# Minibinder residue changes on a CobW/HypB/UreG-domain target

The binder covers a mostly helical face of its target, a CobW/HypB/UreG nucleotide-binding domain-containing protein. That face combines oily side chains, several of them bulky, with lysines and glutamines that offer charge and hydrogen bonds. Every structure and every shift in binding described here is a computational model's prediction; none of it was observed in an experiment.

Target sequence: MNILQVNKQLAQKNFELLRKNNVKAIDIMGSIGAGKTSLIEKLVQKLKQKYRIAVFKGDLTTTIDAERIGRHGVQVVTINTGRECHLDANVVSRAIEKINLKGIDLLIIENVGNLICPAEFPLGTDKRIVVVSVTEGPYMIIKHPFTFMNADVMVINKKDLAETMKIDPRKLEKQAIQIKPDLKVAITNALTGEGVEELIKAMEL

Starting binder: DEEEKEALMEFMAMIMRALMRKALELMDDDDGDDDDDEVLFLLKLFNEVYKFAKDFFDEDERKKFKRLYNEEVQ

Here is the predicted structure of the unmutated complex.
């Protein structure tokens, strides 16, 4: 049994354990600088009124972003991935052991800052969210079609910079929908929180 | 058989790469407005070819297919 088959089996076990405990889980991936941490801060701020939230944060060697998220009063578990460009189901399983699943309703996993590698490693979550920024240019869908084919929701972040960058977020949305017709799309400014309610609706929690 | 399946994977990956190469060329030519519908059509075709591959190949074969597709991007 190869590494990917083992990962898939562990992901299924993670999914079943979370489901048994009535925990919804989301995996948020995207490049460094796309705005994942800021988006998660806004999600936590809006959702903690209704959900008891835990956050897993994949980081190489630092806890700075985990501390940002923790300041919003939610439990944060840092997963040190060393040099890996992705999380896998094993490290998620071990992080789950560090929390009381009966005390949470929603698990948010911030994947390592990489747009490609994490797509190959399911973690056992209910939803996968791919965050892209308008600052990454107009070719994201064409260059990385399988990343979006495997996503449940795409977030197009930094909408405030769209006009300056001469990027039309609606054009990116149309391209993504051709690649995956049932993809949900939210267009956000994670710094202000604009579009986060649309994202929450798209996640169908 | 396995040899025929592998030849089909390579052929389908070649087609899918050609669709995306053409879409990229149309966006780079930057006449801008007139090519949007053609780009969307090429992306739709990309998805249709992949849907055929999903139905024909099992999960491990689909991973090999994606690897073949990505090897030409280097």
């Amino acid at each position: 049994m190869n590494i990917l088959q083992v990962n898939k089996q562990l992901a299924q076990k993670n999914f079943e354990l979370l489901r048994k405990n009535n925990v919804k889980a989301i995996d948020i991936m995207g490049s460094i600088g796309a705005g994942k941490t800021s988006l998660i801060e806004k999600l936590v701020q809006k959702l903690k009124q209704k959900y008891r939230i835990a956050v897993f944060k994949g980081d190489l060697t630092t806890t700075i972003d985990a501390e940002r998220i923790g300041r919003h009063g939610v439990q944060v578990v840092t997963i040190n991935t060393g040099r890996e460009c992705h999380l896998d189901a094993n490290v998620v399983s071990r992080a789950i052991e560090k929390i009381n699943l009966k005390g949470i309703d929603l698990l948010i996993i911030e994947n390592v800052g990489n747009l490609i590698c994490p797509a190959e490693f399911p973690l056992g979550t209910d939803k996968r969210i791919v965050v892209v920024s308008v600052t990454e240019g107009p070719y994201m869908i064409i260059k990385h079609p399988f990343t979006f084919m495997n996503a449940d929701v795409m977030v197009i972040n930094k909408k405030d910079l769209a006009e300056t960058m001469k990027i039309d977020p609606r054009k990116l949305e149309k391209q993504a929908i051709q690649i995956k017709p049932d993809l949900k799309v939210a267009i956000t400014n994670a710094l202000t929180g604009e579009g986060v309610e649309e994202l929450i609706k798209a996640m169908e929690l | 058989d396995e040899e025929e399946k592998e030849a089909l994977m390579e052929f389908m990956a070649m087609i899918m790469r050609a669709l995306m190469r053409k879409a990229l060329e149309l966006m780079d030519d930057d006449d801008g407005d007139d090519d949007d519908d053609e780009v969307l059509f090429l992306l739709k075709l990309f998805n249709e070819v992949y849907k055929f591959a999903k139905d024909f190949f099992d999960e491990d074969e689909r991973k090999k297919f994606k690897r073949l597709y990505n090897e030409e991007v280097q």

The binder is built from three helices. In the starting model, helix 1 placed M16, M20, A23, L24 and M27 against the target's Y139, I142, P145, F146 and P138, with D28 hydrogen-bonded to Y139. Helix 2 supplied L40, L43, F46, N47 and Y50, which met target residues from P145 to I179, while D36 formed a salt bridge with K171. Helix 3 added E59, paired with the target's K8, along with D60, K66 and Y69. Each candidate below changed one or two binder residues and was compared with the template, meaning the best design up to that point.

## Y50F

This change took the hydroxyl off a tyrosine in helix 2 and left its ring. The interaction made by the Y50F variant was predicted to keep the strength of the template's. Y50 lay against the target's F146 and M149, and F50 touched the same two residues. The likely reason is that the aromatic ring does most of the work here and the hydroxyl adds little. The template stayed as it was.

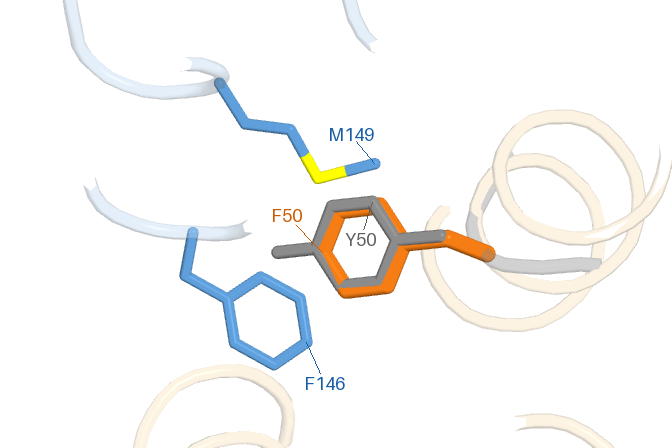
Close-up of Y50F near the target's F146 and M149, with the old side chain in gray, the new one in orange and target residues in blue. Dashes in these pictures mark polar contacts in a single prediction; some don't hold up in repeat predictions, and the text doesn't count them.

## L40E

Here an oily leucine in helix 2 became a negatively charged glutamate. Were the binder to take on L40E, the expected result would be no change in binding. L40 had touched the target's K174, Q175 and Q178. E40 kept K174 and Q178, while the neighboring binder residues V39 and K44 picked up contacts with Q175 and Q178. Glutamate's charge suits the positive K174, which may have made up for the lost oily surface. The template was not altered.

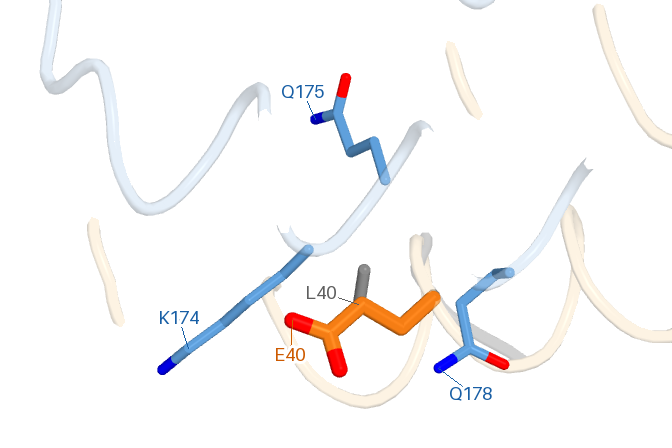
Close-up of L40E beside the target's K174, Q175 and Q178.

## F46L

This change replaced a helix 2 phenylalanine with the smaller leucine. In the presence of F46L, predicted binding to the target appeared greatly diminished. F46 had rested against the target's P145, M149 and I179, and L46 held on to P145 alone. Elsewhere, the binder's M20 lost P145 and D60 lost its hydrogen bond to Q5, while L24 reached K143 and L43 reached I142. Leucine is smaller and has no ring, so it probably could not replace the phenylalanine's broad oily contact. The template kept F46.

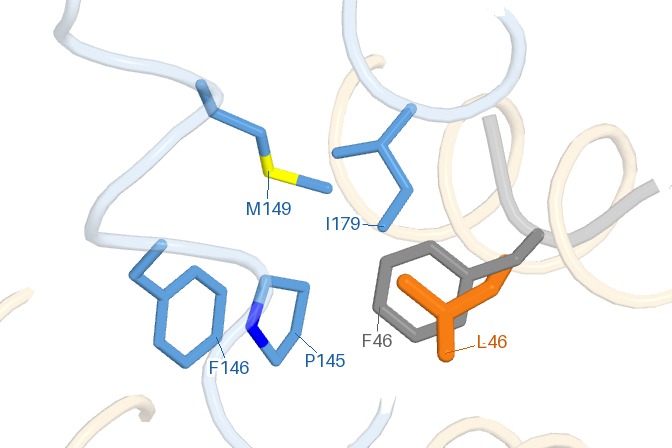
Close-up of F46L with the target's P145, F146, M149 and I179.

## G32E

G32 sits in the loop between helices 1 and 2, and this change gave it a charged side chain. Once G32E was introduced, the binder became, by prediction, neither tighter nor weaker. Neither the glycine nor the glutamate made a lasting contact with the target. With no partner in reach, the added charge presumably had little to act on. The template kept its glycine.

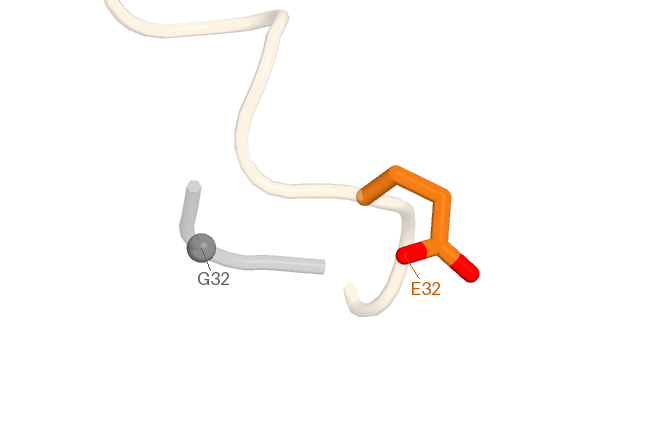
Close-up of G32E, with the old binder laid onto the new pose and no target residue near enough to be drawn.

## K44A and E59S

This candidate shortened a lysine in helix 2 and swapped a glutamate in helix 3 for serine. The K44A/E59S form of the binder was predicted to grip the target just as tightly. K44 only grazed the target's Q178, and so did A44. E59 had formed a salt bridge with K8, where S59 made a hydrogen bond instead; the binder's D60 also lost its hydrogen bond to Q5. A polar link to K8 may be enough at position 59, although the pair was tested together and opposing effects could have canceled. Neither change was carried forward.

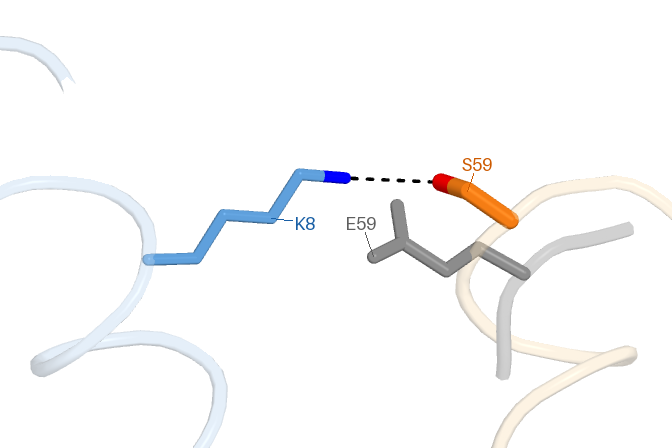
Close-up of E59S next to the target's K8.

## L43Q and K63Q

One change put a polar amide in place of a helix 2 leucine, and the other removed the charge from a helix 3 lysine. The interaction made by the L43Q/K63Q variant was predicted to lose a great deal of strength against the template. L43 had touched the target's Q175 and I179. Q43 gave up I179, though it gained I142, Q178 and a side-chain hydrogen bond to the backbone of Q175. K63's slight contact with L4 vanished. Nearby, the binder's M20 lost P145 and F46 lost I179, while L24 gained K143. A polar side chain is a poor match for oily I179, which may explain part of the loss, but the two changes were not separated. The template stayed in place.

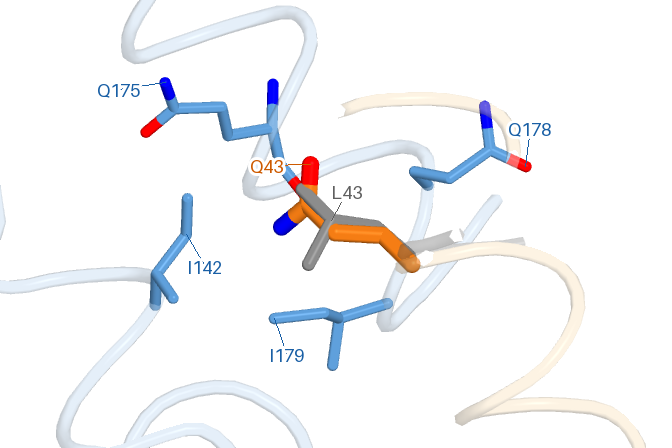
Close-up of L43Q with the target's I142, Q175, Q178 and I179.

## Y69F

This change removed the hydroxyl from a tyrosine in helix 3. Were the binder to take on Y69F, the expected result would be a loss of binding, plain but not drastic. Both Y69 and F69 touched the target's P145 and F146. Away from the change, the binder's D60 gained a contact with Q5 and M20 lost one with P145. Since only the hydroxyl was removed, it probably contributes something here, though the contacts do not show how. The template kept its tyrosine.

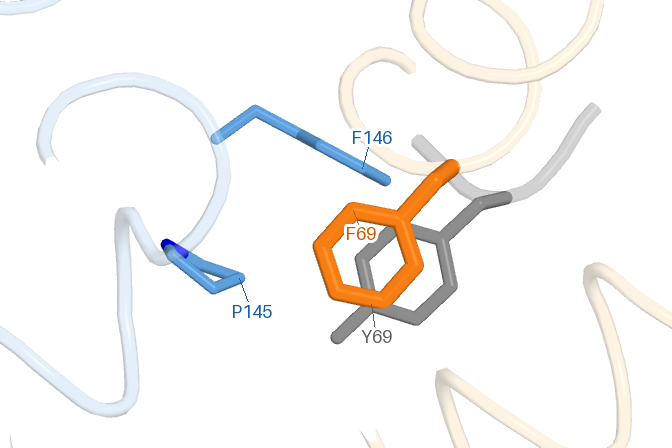
Close-up of Y69F against the target's P145 and F146.

## N47R and N70Y

Two asparagines were replaced, one in helix 2 by a long, charged arginine and one in helix 3 by an aromatic tyrosine. In the presence of N47R and N70Y, predicted binding to the target appeared enhanced. N47 had met only the target's I179. R47 kept that contact, added Q178 and P181, and formed a side-chain hydrogen bond to the backbone of Q178. N70 had made no stable contact, whereas Y70 lay against F146. The binder's K66 also gained a salt bridge with E120. The larger side chains probably helped by offering more contact surface, but the credit cannot be divided between them. Both changes were carried forward into the template.

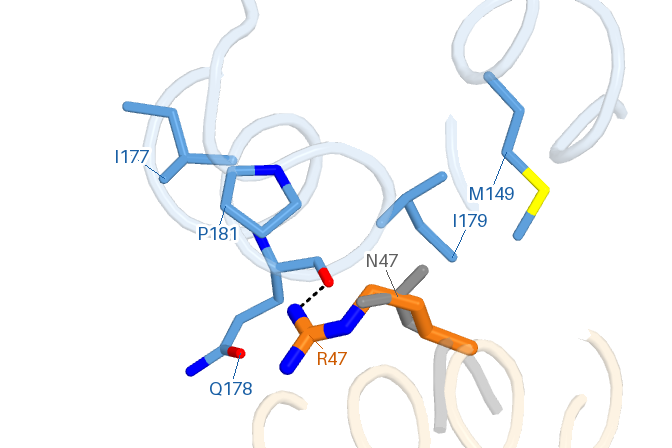
Close-up of N47R with the target's M149, I177, Q178, I179 and P181.

## K44R

This change swapped one positively charged side chain in helix 2 for another. Once K44R was introduced, the binder became, by prediction, neither tighter nor weaker. Lysine and arginine alike made only marginal contact with the target's Q178. With the charge preserved and so little contact at stake, a flat result is unsurprising. The template kept K44.

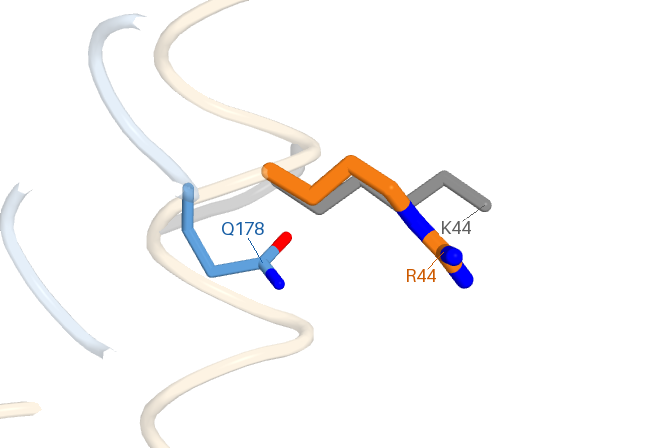
Close-up of K44R near the target's Q178.

## F46L with R47 and Y70 in place

The leucine change at position 46 came up again, now on the updated template. The F46L form of the binder was predicted to grip the target less tightly, a plain loss. In this template F46 touched the target's P145, F146, M149 and I179, and L46 kept only P145. The binder's L24 gained K143 and Y70 gained I116. As before, leucine was probably too small to stand in for phenylalanine. The template kept F46.

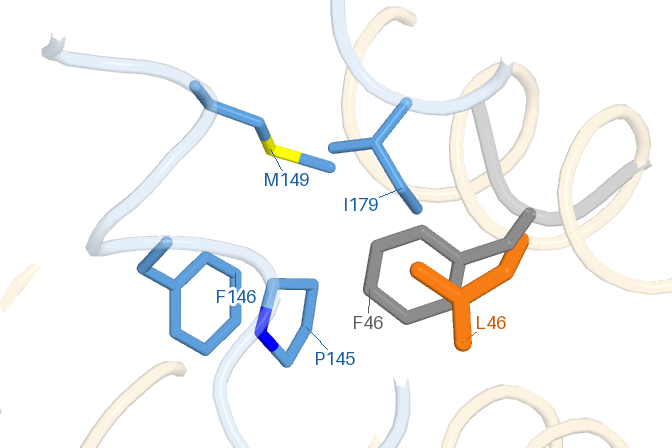
Close-up of F46L on the updated template, with the target's P145, F146, M149 and I179.

## E59D

This change shortened an acidic side chain in helix 3 while keeping its charge. The interaction made by the E59D variant was predicted to keep the strength of the template's. E59 had both a salt bridge and close side-chain contact with the target's K8; D59 retained the salt bridge. Keeping the negative charge opposite a lysine was probably sufficient. The template kept its glutamate.

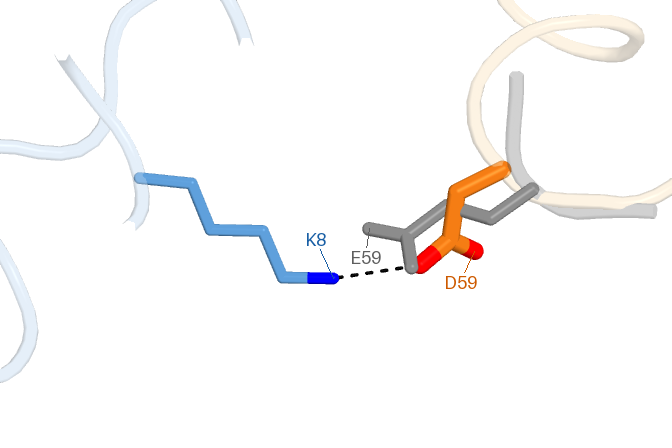
Close-up of E59D beside the target's K8.

## Y50M

Here the helix 2 tyrosine gave way to methionine, which is oily and flexible but has no ring. Were the binder to take on Y50M, the expected result would be a large loss of binding. The contacts alone do not explain this: M50 still touched the target's F146 and M149, and the binder's R47 even gained a hydrogen bond to Q178. The missing aromatic ring is the likeliest cause, which fits with phenylalanine having been tolerated at this position. The template kept Y50.

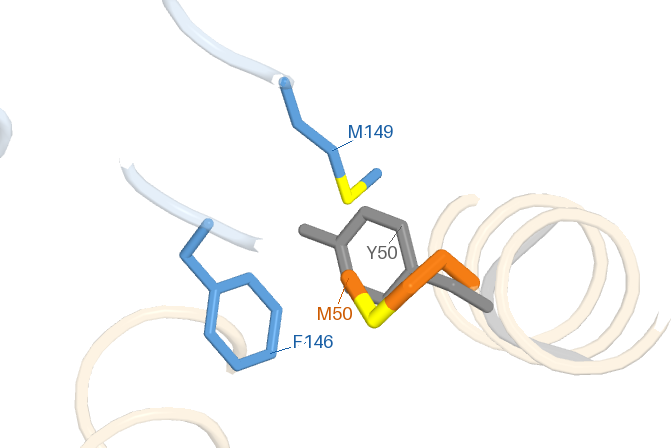
Close-up of Y50M with the target's F146 and M149.

## F46A and K63H

This candidate cut F46 down to alanine and replaced a helix 3 lysine with histidine. In the presence of F46A and K63H, predicted binding to the target appeared diminished, by a plain margin. F46's four contacts disappeared, as A46 had no stable contact at all. H63 still touched the target's L4, as K63 had. Some contacts were gained: M16 with P145, L43 with Q178, and a hydrogen bond from L40's backbone to Q178. Alanine's small size probably accounts for much of the loss, though K63H was not tested alone. The template was left unchanged.

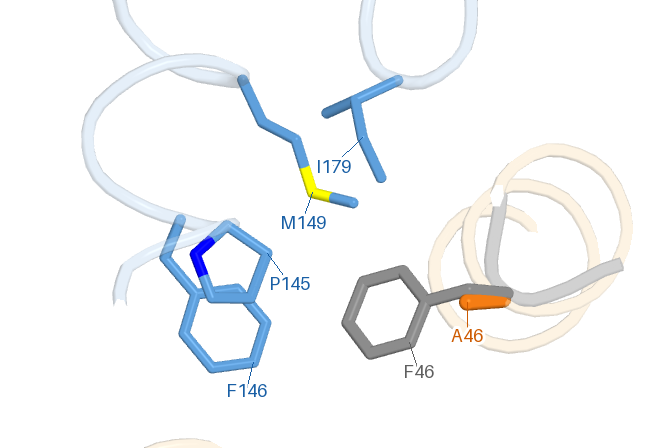
Close-up of F46A with the target's P145, F146, M149 and I179.

## F46K and R47Y

Two neighbors in helix 2 changed together, phenylalanine to lysine and arginine to tyrosine. Once F46K and R47Y were introduced, the binder became, by prediction, a much weaker one. K46 kept the target's P145 and formed a side-chain hydrogen bond to the backbone of I142, but lost F146, M149 and I179. Y47 kept I179 and P181 and lost Q178, including the hydrogen bond to its backbone. New contacts from L24 to K143, D60 to N2 and F65 to F146 did not make up the difference. A charged lysine probably fits poorly among these oily residues, but the share owed to each change is unknown. The template kept F46 and R47.

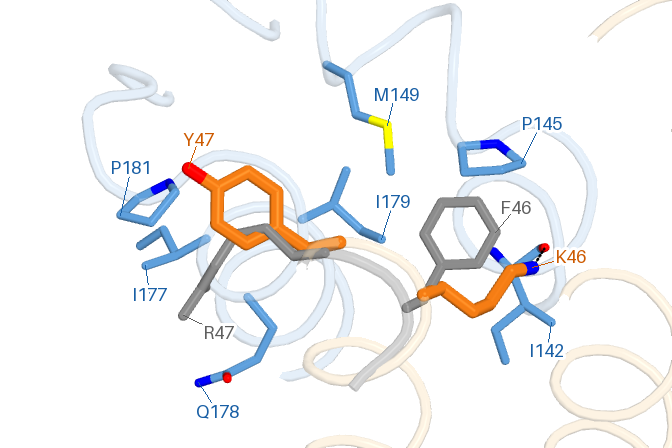
Close-up of F46K and R47Y with the target's I142, P145, M149, I177, Q178, I179 and P181.

## K66I

This change put an oily isoleucine in place of a charged lysine in helix 3. The K66I form of the binder was predicted to grip the target more tightly. K66 had touched the target's F146 and formed a salt bridge with E120; I66 kept F146 and gave up the salt bridge. In helix 2, L40 gained a backbone hydrogen bond to Q178, L43 gained contact with Q178, and R47 gained contact with M149. An oily side chain probably suits F146 better than a charged one, enough to outweigh the lost salt bridge. The change was carried forward.

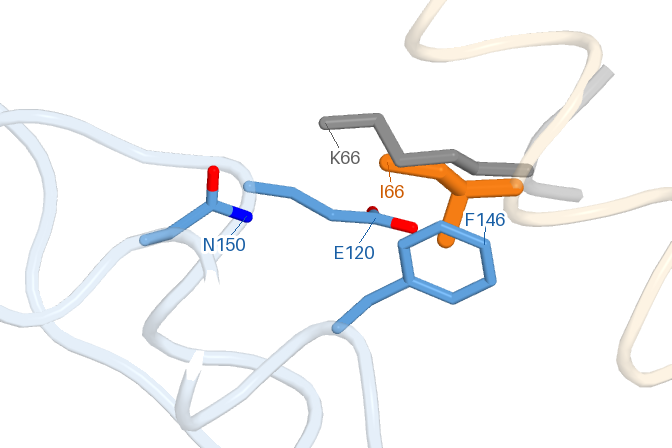
Close-up of K66I with the target's E120, F146 and N150.

## The finished design

The best design overall carried N47R, N70Y and K66I. It was predicted to bind better than the starting binder, and the model was confident in its interface. There, the binder's R67 formed a salt bridge with E120, the residue K66 had once paired with.

Final binder: DEEEKEALMEFMAMIMRALMRKALELMDDDDGDDDDDEVLFLLKLFREVYKFAKDFFDEDERKKFIRLYYEEVQ

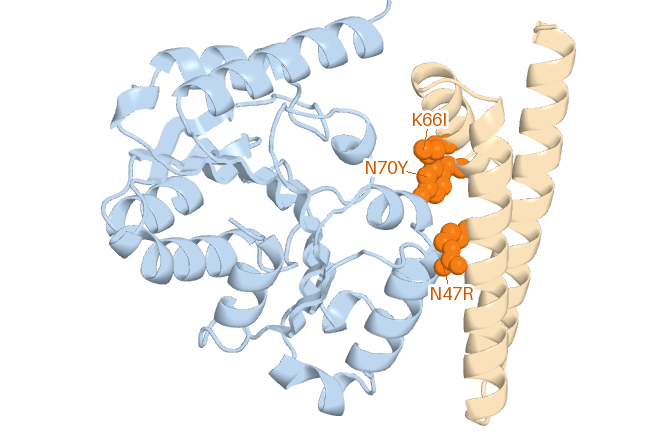
The whole final complex, with the target in pale blue, the binder in pale orange and the side chains that differ from the start as orange spheres.

## What this target wants from a binder

The predictions favor large, oily and aromatic side chains against the target's P145, F146, M149 and I179. Position 46 is the clearest case: phenylalanine was preferred, leucine weakened binding on both templates, and alanine and lysine did so in paired changes. Position 50 wants an aromatic ring, with or without a hydroxyl, while position 69 favors the full tyrosine. At position 66, oily isoleucine was preferred to lysine. Leucine looks best at position 43, but its only test was coupled to K63Q.

Around these residues, polar groups help where they have a partner. Arginine at 47 and tyrosine at 70 were favored as a pair, so their separate worth is open. Position 59 needs only modest polar chemistry facing K8, since aspartate served as well as glutamate, and serine did too alongside K44A. Position 40 accepted either leucine or glutamate near K174. Positions 32 and 44 had little influence.

What the predictions advise against is shrinking F46, taking the ring from position 50, or putting polar or charged groups against the oily patch. They also caution against judging a change by its contact list alone, since Y50M and Y69F kept their direct contacts and still lost predicted binding. The helix 1 contacts and D36's salt bridge with K171 were never varied, so their importance remains untested.